The starting design was an 86-residue helical minibinder directed at a bacterial YCII-related domain-containing protein.

Target sequence: MYLFLVNYKKPLEEVEKNLEAHRAYLDKYYSLKKFIFSGRRNPRTGGCILCNASNEAEVKAIIKEDPFYFKGIADYEILDISLTKYAAGFEKFL

Starting design: SYERIEEVAQRLHDFLEENGFSEELETFEFHQGRSTRAIARLRASGGKDEDAAIILEIALSTFRSLGDRVKSAEFEALLAELEAAR

Computed backbone of the complex, before any changes:
Amino acid sequence: MYLFLVNYKKPLEEVEKNLEAHRAYLDKYYSLKKFIFSGRRNPRTGGCILCNASNEAEVKAIIKEDPFYFKGIADYEILDISLTKYAAGFEKFL
Amino acid sequence: SYERIEEVAQRLHDFLEENGFSEELETFEFHQGRSTRAIARLRASGGKDEDAAIILEIALSTFRSLGDRVKSAEFEALLAELEAAR
């Protein structure tokens, strides 16, 4: 299981101009059942994405498709996590 | 051409529907709608709308990923026509 921290490198004006394309990317990976949730951090310095991928190579390929990434709007930090406990019902995403 | 993309996408849609790929069809329809709007923007801008071009490519890549799950020679042939049209 991988948690992405999406860190903005550009002003929010530039982030907002690219949100529609970024959301299309998110929706692709929701449709493929790779993304579980995404959210905006507070303060608004970036976002996060929980990704159910098999390995680091797959994760890197997924990240490279994000318009925020390939247009230099954001960097990604990747946290490889092993789930030890979770709320009842979360199993449907595993 | 955009017209050919739309024609082949309709044939891909019909294939999924006729063969009972319900989950894949729902995904396809969602991204087909997004691609249709992106094509309209590209036509209006003479192909200059970079964000619409990115959105279209994302929809087309989603259709390719669906093909890996459908695993049908007919569906793969239609995907190849779609890829040639872009």
């Amino acid at each position: 299981m991988y948690l992405f921290l999406v860190n903005y490198k550009k002003p929010l004006e530039e982030v907002e101009k690219n949100l529609e394309a970024h959301r299309a990317y998110l929706d692709k990976y929701y449709s493929l059942k790779k993304f579980i949730f995404s959210g905006r951090r507070n303060p608004r310095t970036g976002g996060c994405i929980l990704c159910n991928a098999s390995n680091e190579a797959e994760v890197k390929a997924i990240i490279k498709e994000d318009p925020f990434y390939f247009k230099g709007i954001a960097d990604y930090e990747i946290l490889d996590i092993s789930l030890t406990k979770y709320a009842a019902g979360f199993e449907k995403f595993l | 051409s955009y017209e050919r993309i739309e024609e082949v996408a309709q044939r891909l849609h019909d294939f999924l529907e006729e063969n009972g790929f319900s989950e894949e069809l729902e995904t396809f329809e969602f991204h087909q709608g997004r691609s249709t709007r992106a094509i309209a923007r590209l036509r209006a801008s003479g192909g200059k709308d970079e964000d619409a071009a990115i959105i279209l490519e994302i929809a087309l890549s989603t259709f390719r990923s669906l093909g890996d799950r459908v695993k049908s020679a007919e569906f793969e042939a239609l995907l190849a026509e779609l890829e040639a049209a872009r």

The binder laid its second and third helices against a mostly helical patch of the target. From helix 3, Ile54, Ile55 and Ile58 covered a largely nonpolar surface that included target Ala21, Ala24, Tyr25, Pro67 and Phe70. From helix 2, Phe30, His31 and Arg34 gathered around target Asp27. At the edges, binder Glu23, Arg41 and Asp51 formed salt bridges with target Lys33, Glu20 and Lys71, respectively.

All structures and binding outcomes described here were computed, and none was measured. Each mutant was built on, and compared with, the best design so far, called the template.

## Mutant 1: Ile58Tyr

Ile58Tyr, in helix 3, lowered predicted affinity. The isoleucine had rested against target Ala24, Tyr25 and Lys28. Tyrosine kept the first two, left Lys28 and reached Pro67 and Glu65, hydrogen-bonding to the latter's backbone. The site may suit a compact aliphatic group better than a long aromatic one.

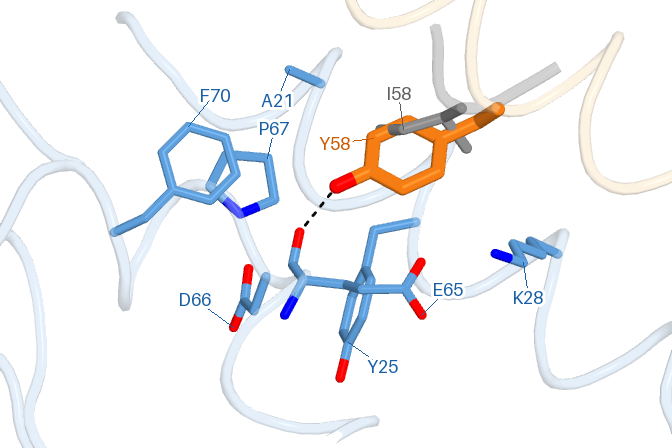
Ile58Tyr, with the old side chain in gray, the new one in orange and target residues, including Tyr25, Lys28, Glu65 and Pro67, in blue. Each close-up shows one of several predicted models, with close polar atoms joined by dashes; some don't hold up in repeat predictions, and the text doesn't count them.

## Mutant 2: Gly67Ala

With Gly67Ala, in helix 3, predicted binding was greatly improved. Neither residue made lasting contact with the target, although the salt bridge to target Lys71 passed from binder Asp51 to Glu50. Alanine favors a helix more than glycine does, so it may have steadied the binding helix. This mutant became the template.

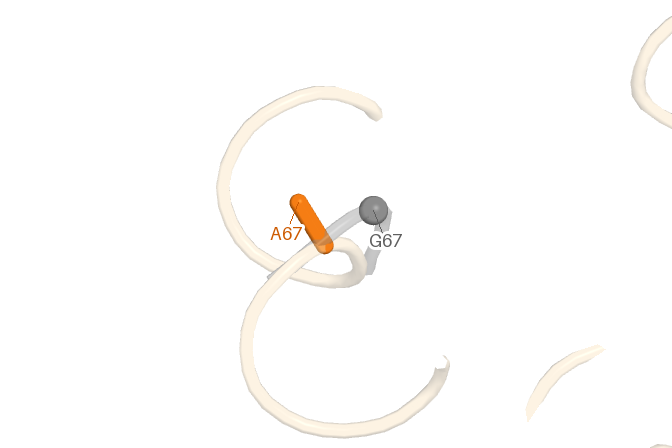
Gly67Ala, with no target residue near enough to be drawn.

## Mutant 3: Ser61Val and Arg69Ala

The helix 3 pair Ser61Val and Arg69Ala was predicted to bind far worse. Valine could not replace the serine's hydrogen bond to target Lys28, and alanine gave up the arginine's packing and backbone hydrogen bond at target Leu32. Binder Ser65 also left Leu32. The cost could not be assigned to either mutation alone.

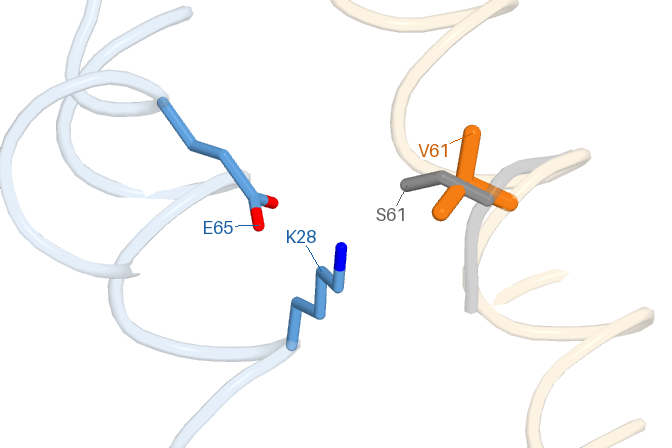
Ser61Val beside target Lys28 and Glu65.

## Mutant 4: Arg41Asn and Thr62Gln

When Arg41Asn in helix 2 was combined with Thr62Gln in helix 3, predicted affinity fell sharply. Glutamine still lay against target Lys28, but asparagine lost the salt bridge to target Glu20, and the bridge from binder Glu23 to target Lys33 also disappeared. Weaker charge pairing was a plausible cause, though the mutations were not separated.

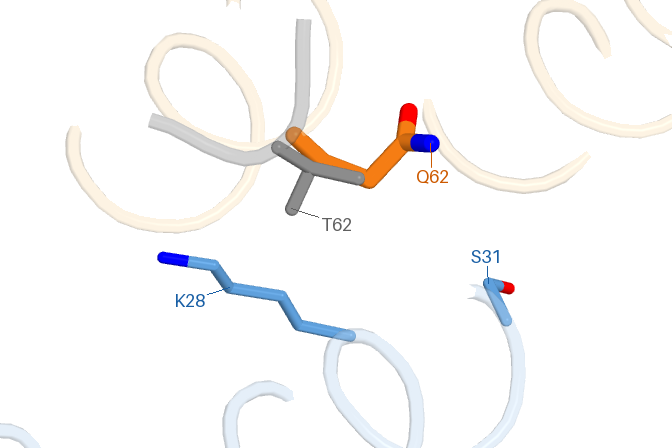
Thr62Gln with target Lys28 and Ser31.

## Mutant 5: Phe30Thr

Phe30Thr, in helix 2, was predicted to be severely damaging. The ring had leaned on target Asp27, whereas threonine made no stable contact, and binder Arg34 and Ile55 both lost their packing against target Ala24. The large side chain may have helped seat both helices.

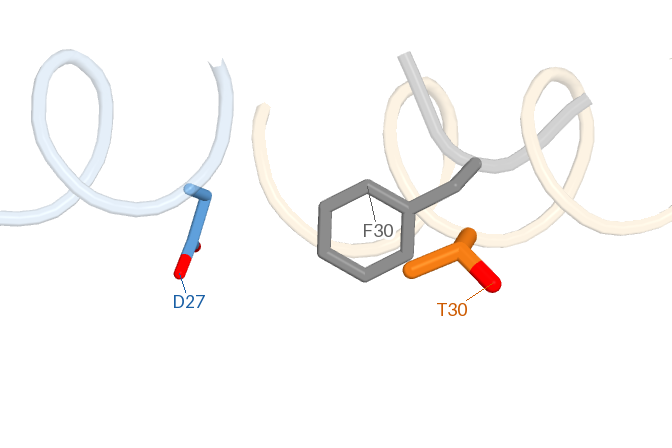
Phe30Thr next to target Asp27.

## Mutant 6: Arg34Tyr and Asp51Asn

With Arg34Tyr in helix 2 and Asp51Asn in helix 3, predicted affinity rose. Tyrosine stayed on target Ala24 and replaced the salt bridge to Asp27 with packing and a hydrogen bond. Binder Asp51 had only grazed target Lys17, Asn18 and Lys71, while asparagine, whose amide can donate hydrogen bonds, formed one with the Lys17 backbone. Binder His31 and Ile54 gained packing against target Ser31 and Ala21, respectively. Both mutations entered the template, their separate contributions unresolved.

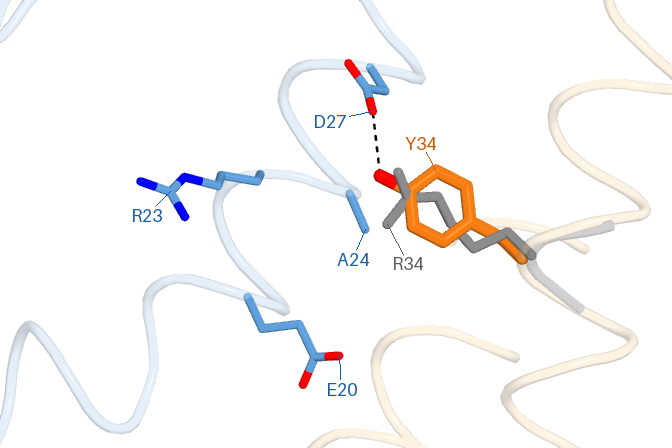
Arg34Tyr among target Glu20, Arg23, Ala24 and Asp27.

## Mutant 7: Tyr34Phe

Predicted binding was greatly reduced by Tyr34Phe. Without its hydroxyl, the ring still touched target Asp27 but lost both the hydrogen bond and the contact with Ala24. A ring at this position may need a polar group to sit well beside the carboxylate.

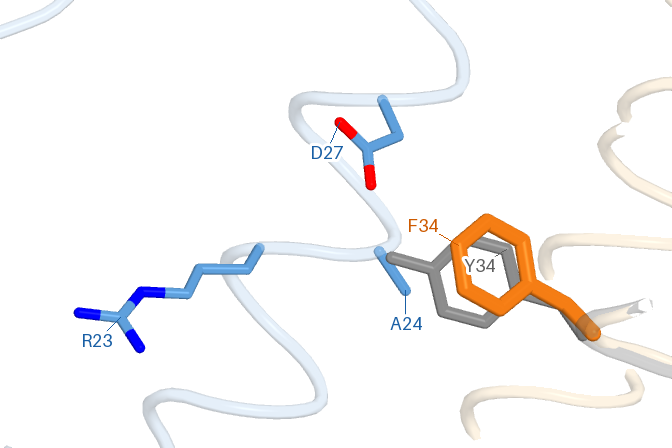
Tyr34Phe facing target Arg23, Ala24 and Asp27.

## Mutant 8: Tyr34Trp

The Tyr34Trp mutant was predicted to bind worse. Tryptophan preserved the tyrosine's contacts, including a hydrogen bond to target Asp27, and added Glu20 and Arg23. However, binder Ile54 left target Ala21 and binder Arg69 left target Leu32, suggesting that the bulkier ring was accommodated at the expense of fit elsewhere.

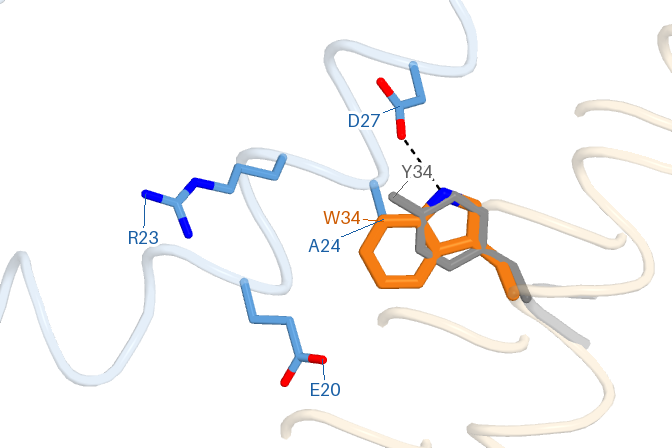
Tyr34Trp with target Glu20, Arg23, Ala24 and Asp27.

## Mutant 9: Arg69Leu

Arg69Leu left predicted binding essentially unchanged. In this template, the arginine lay against target Leu32 and hydrogen-bonded to the Ser31 backbone. Leucine did neither, so these peripheral contacts apparently contributed little. The template kept arginine.

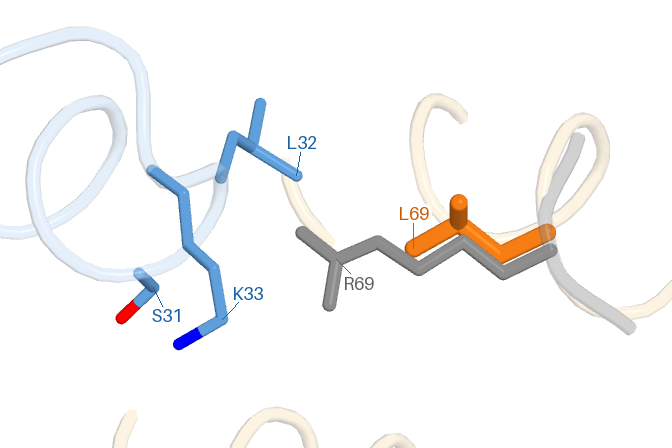
Arg69Leu near target Ser31, Leu32 and Lys33.

## Mutant 10: Tyr34Val

Tyr34Val was predicted to be tolerated, with no clear gain or loss. Yet valine held no persistent target contact, and binder His31 lost its packing against target Ser31. The contacts did not explain this result, which argued against an essential hydrogen bond from position 34. Tyrosine was retained.

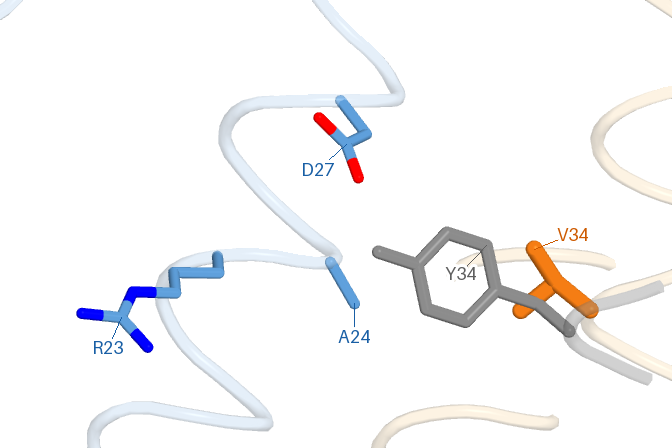
Tyr34Val opposite target Arg23, Ala24 and Asp27.

## Mutant 11: Ala77Glu

Predicted affinity stayed about level with Ala77Glu, which was not adopted. Neither residue engaged the target from this helix 4 position, so the added charge was probably too remote to matter.

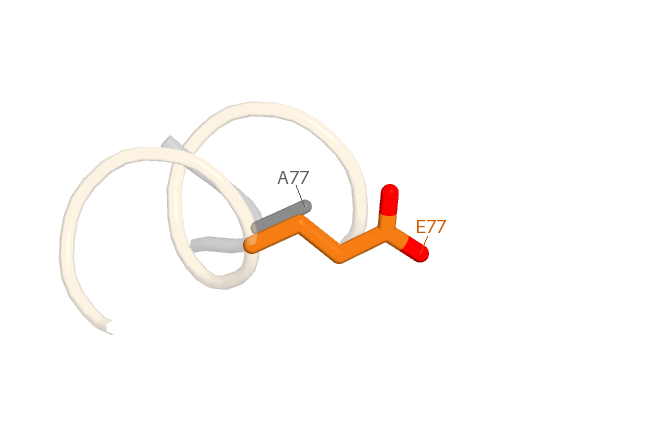
Ala77Glu, with no target residue within drawing distance.

## Mutant 12: Ile55Arg

Ile55Arg, in helix 3, gave much lower predicted affinity. Isoleucine had spanned target Glu20, Ala21 and Ala24. Arginine gained a salt bridge to Glu20 but abandoned both alanines. Their methyl groups offer a shallow nonpolar surface, and covering it appeared to be worth more than another ion pair.

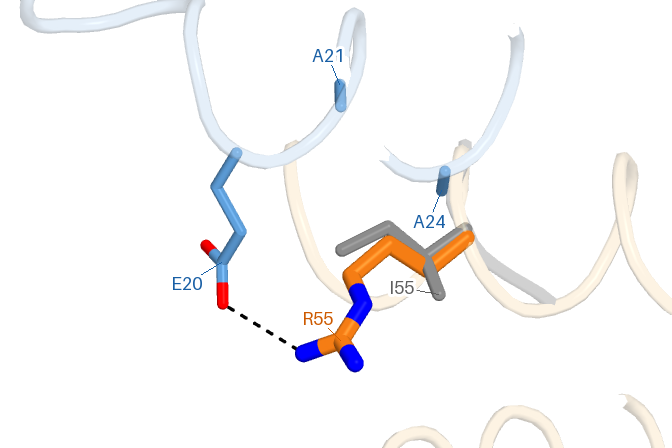
Ile55Arg beside target Glu20, Ala21 and Ala24.

## Mutant 13: Arg69Gln

The Arg69Gln mutant was predicted to bind about as well as the template and was set aside. Glutamine lost the contacts with target Ser31 and Leu32, as leucine had, again suggesting that they were dispensable.

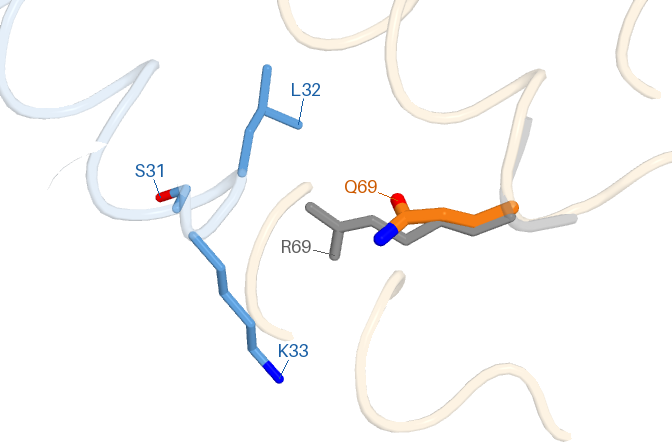
Arg69Gln with target Ser31, Leu32 and Lys33.

## Mutant 14: Arg41Leu and Asn51Asp

Together, Arg41Leu and Asn51Asp reduced predicted binding. Leucine forfeited the salt bridge to target Glu20. Aspartate lost the backbone hydrogen bond to target Lys17 and paired with Lys71, but only in place of binder Glu50. Either mutation could have been responsible.

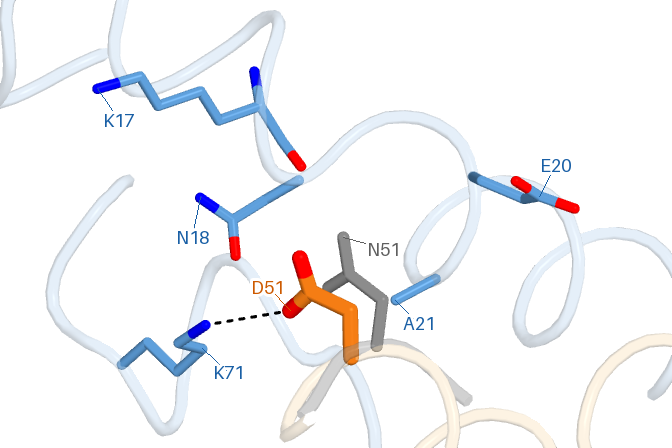
Asn51Asp among target Lys17, Asn18, Glu20, Ala21 and Lys71.

## Mutant 15: Tyr34Ile and Asn51Asp

Combining Tyr34Ile with Asn51Asp was predicted to be highly damaging. Isoleucine only brushed target Asp27, while aspartate lost the bond to target Lys17 and sat near Glu20, where like charges would be expected to repel. Binder Ile54 also withdrew from target Ala21 and Phe70.

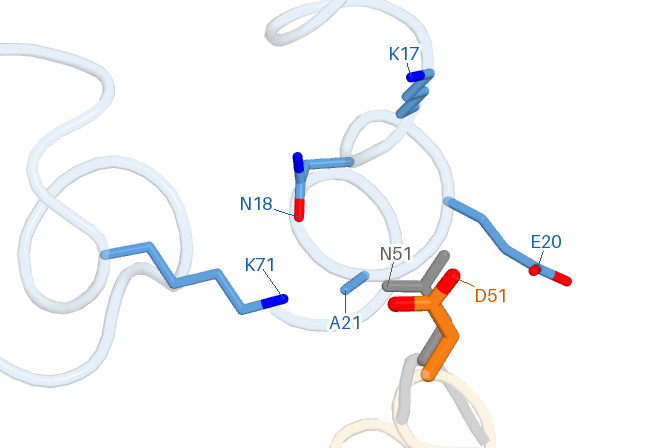
Asn51Asp and nearby target residues, including Lys17, Glu20 and Lys71.

## Mutant 16: Tyr34Ile

With Tyr34Ile alone, predicted affinity was lower. The tyrosine's packing and hydrogen bond gave way to a glancing contact with target Asp27, and binder Ile54 left target Phe70, a loss not seen with valine. The steeper predicted fall in the preceding double mutant suggested that Asn51 was preferable to aspartate, at least alongside Ile34.

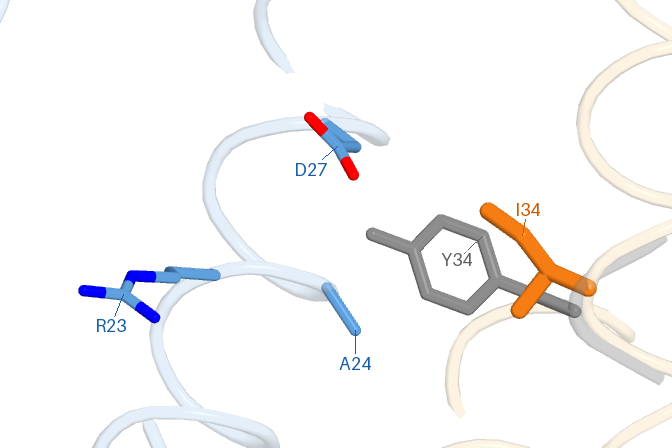
Tyr34Ile facing target Arg23, Ala24 and Asp27.

## Mutant 17: Arg69Ile

Arg69Ile made no appreciable difference to predicted binding and was not carried forward. The contacts with target Ser31 and Leu32 vanished again, so even a β-branched nonpolar residue seemed acceptable at this edge.

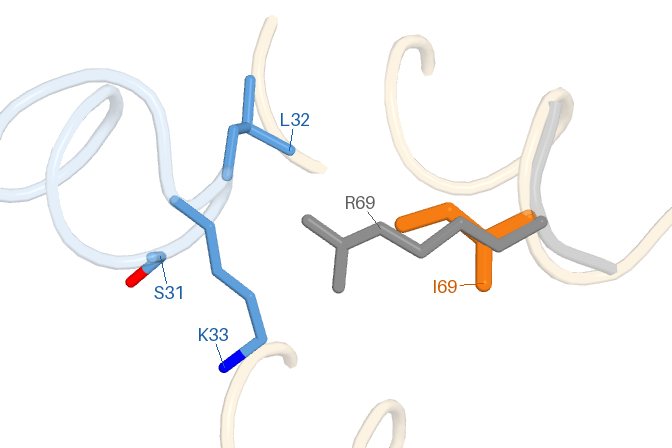
Arg69Ile alongside target Ser31, Leu32 and Lys33.

## Mutant 18: Thr27Ala

Thr27Ala, in helix 2, was predicted to be roughly neutral. Alanine scarcely reached target Ser31, which threonine had touched closely. Binder His31 exchanged its own packing there for a hydrogen bond to the backbone of target Asp27, perhaps offsetting the loss. The template was unchanged.

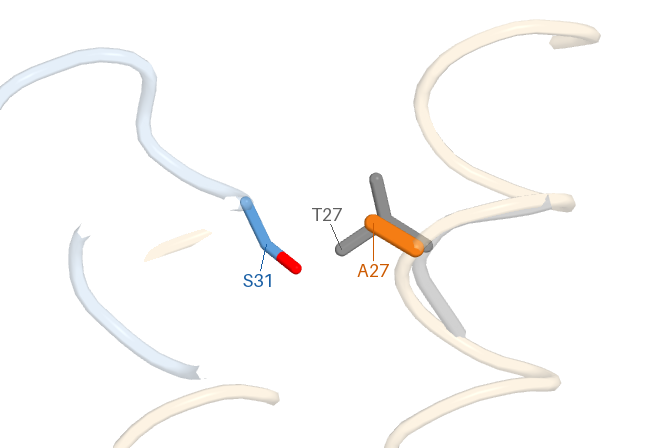
Thr27Ala next to target Ser31.

## Mutant 19: Tyr34Met and Thr62Gly

With Tyr34Met and Thr62Gly, predicted affinity fell steeply. Methionine retained target Ala24 but not Asp27, and glycine hardly met Lys28. Binder His31 lost its packing against target Asp27 and its hydrogen bond to Ser31, and binder Glu23 lost its bridge to target Lys33. Glycine may also have loosened helix 3, but neither mutation was tested alone.

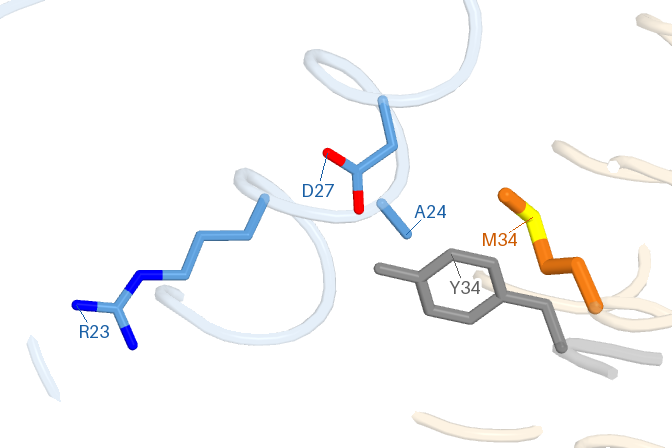
Tyr34Met with target Arg23, Ala24 and Asp27.

## The resulting design

The best design was mutant 6, which carried Arg34Tyr, Asp51Asn and Gly67Ala. It was predicted to bind far better than the starting design, and its interface was modelled with confidence.

Final sequence: SYERIEEVAQRLHDFLEENGFSEELETFEFHQGYSTRAIARLRASGGKDENAAIILEIALSTFRSLADRVKSAEFEALLAELEAAR

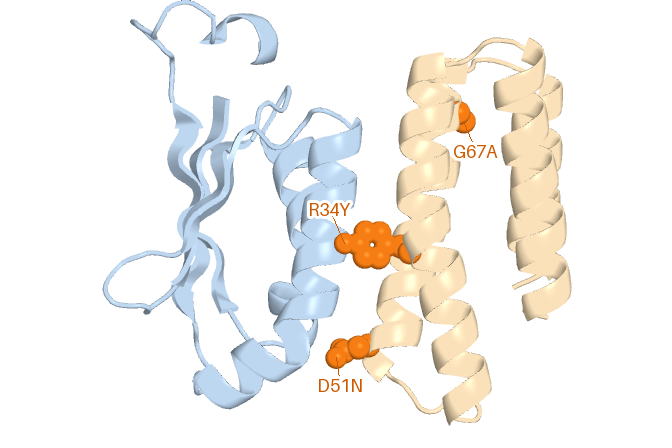
The whole final complex, with the target in pale blue, the binder in pale orange and the side chains that differ from the start as orange spheres.

## What the target asked of a binder

The predictions favored an aliphatic core of binder Ile54, Ile55 and Ile58 over target Ala21, Ala24, Tyr25, Pro67 and Phe70, with alanine rather than glycine at position 67 of the same helix. Around target Asp27, they favored binder Phe30, His31 and Tyr34. Of the replacements for that tyrosine, only valine matched it, so neither size nor hydrogen bonding alone defined the preference.

At the rim, the favored design placed a neutral amide, Asn51, at the backbone of target Lys17, and the small hydroxyl-bearing Ser61 and Thr62 at target Lys28. Binder Glu23, Arg41 and Glu50 complemented the charges of target Lys33, Glu20 and Lys71, although none was mutated alone. Binder positions 27, 69 and 77 tolerated the single changes tried.

The predictions argued against arginine at binder position 55, tyrosine at 58, threonine at 30, and phenylalanine, tryptophan or isoleucine at 34, and probably against aspartate at 51. A new hydrogen bond or salt bridge was not favored when it came at the cost of core packing.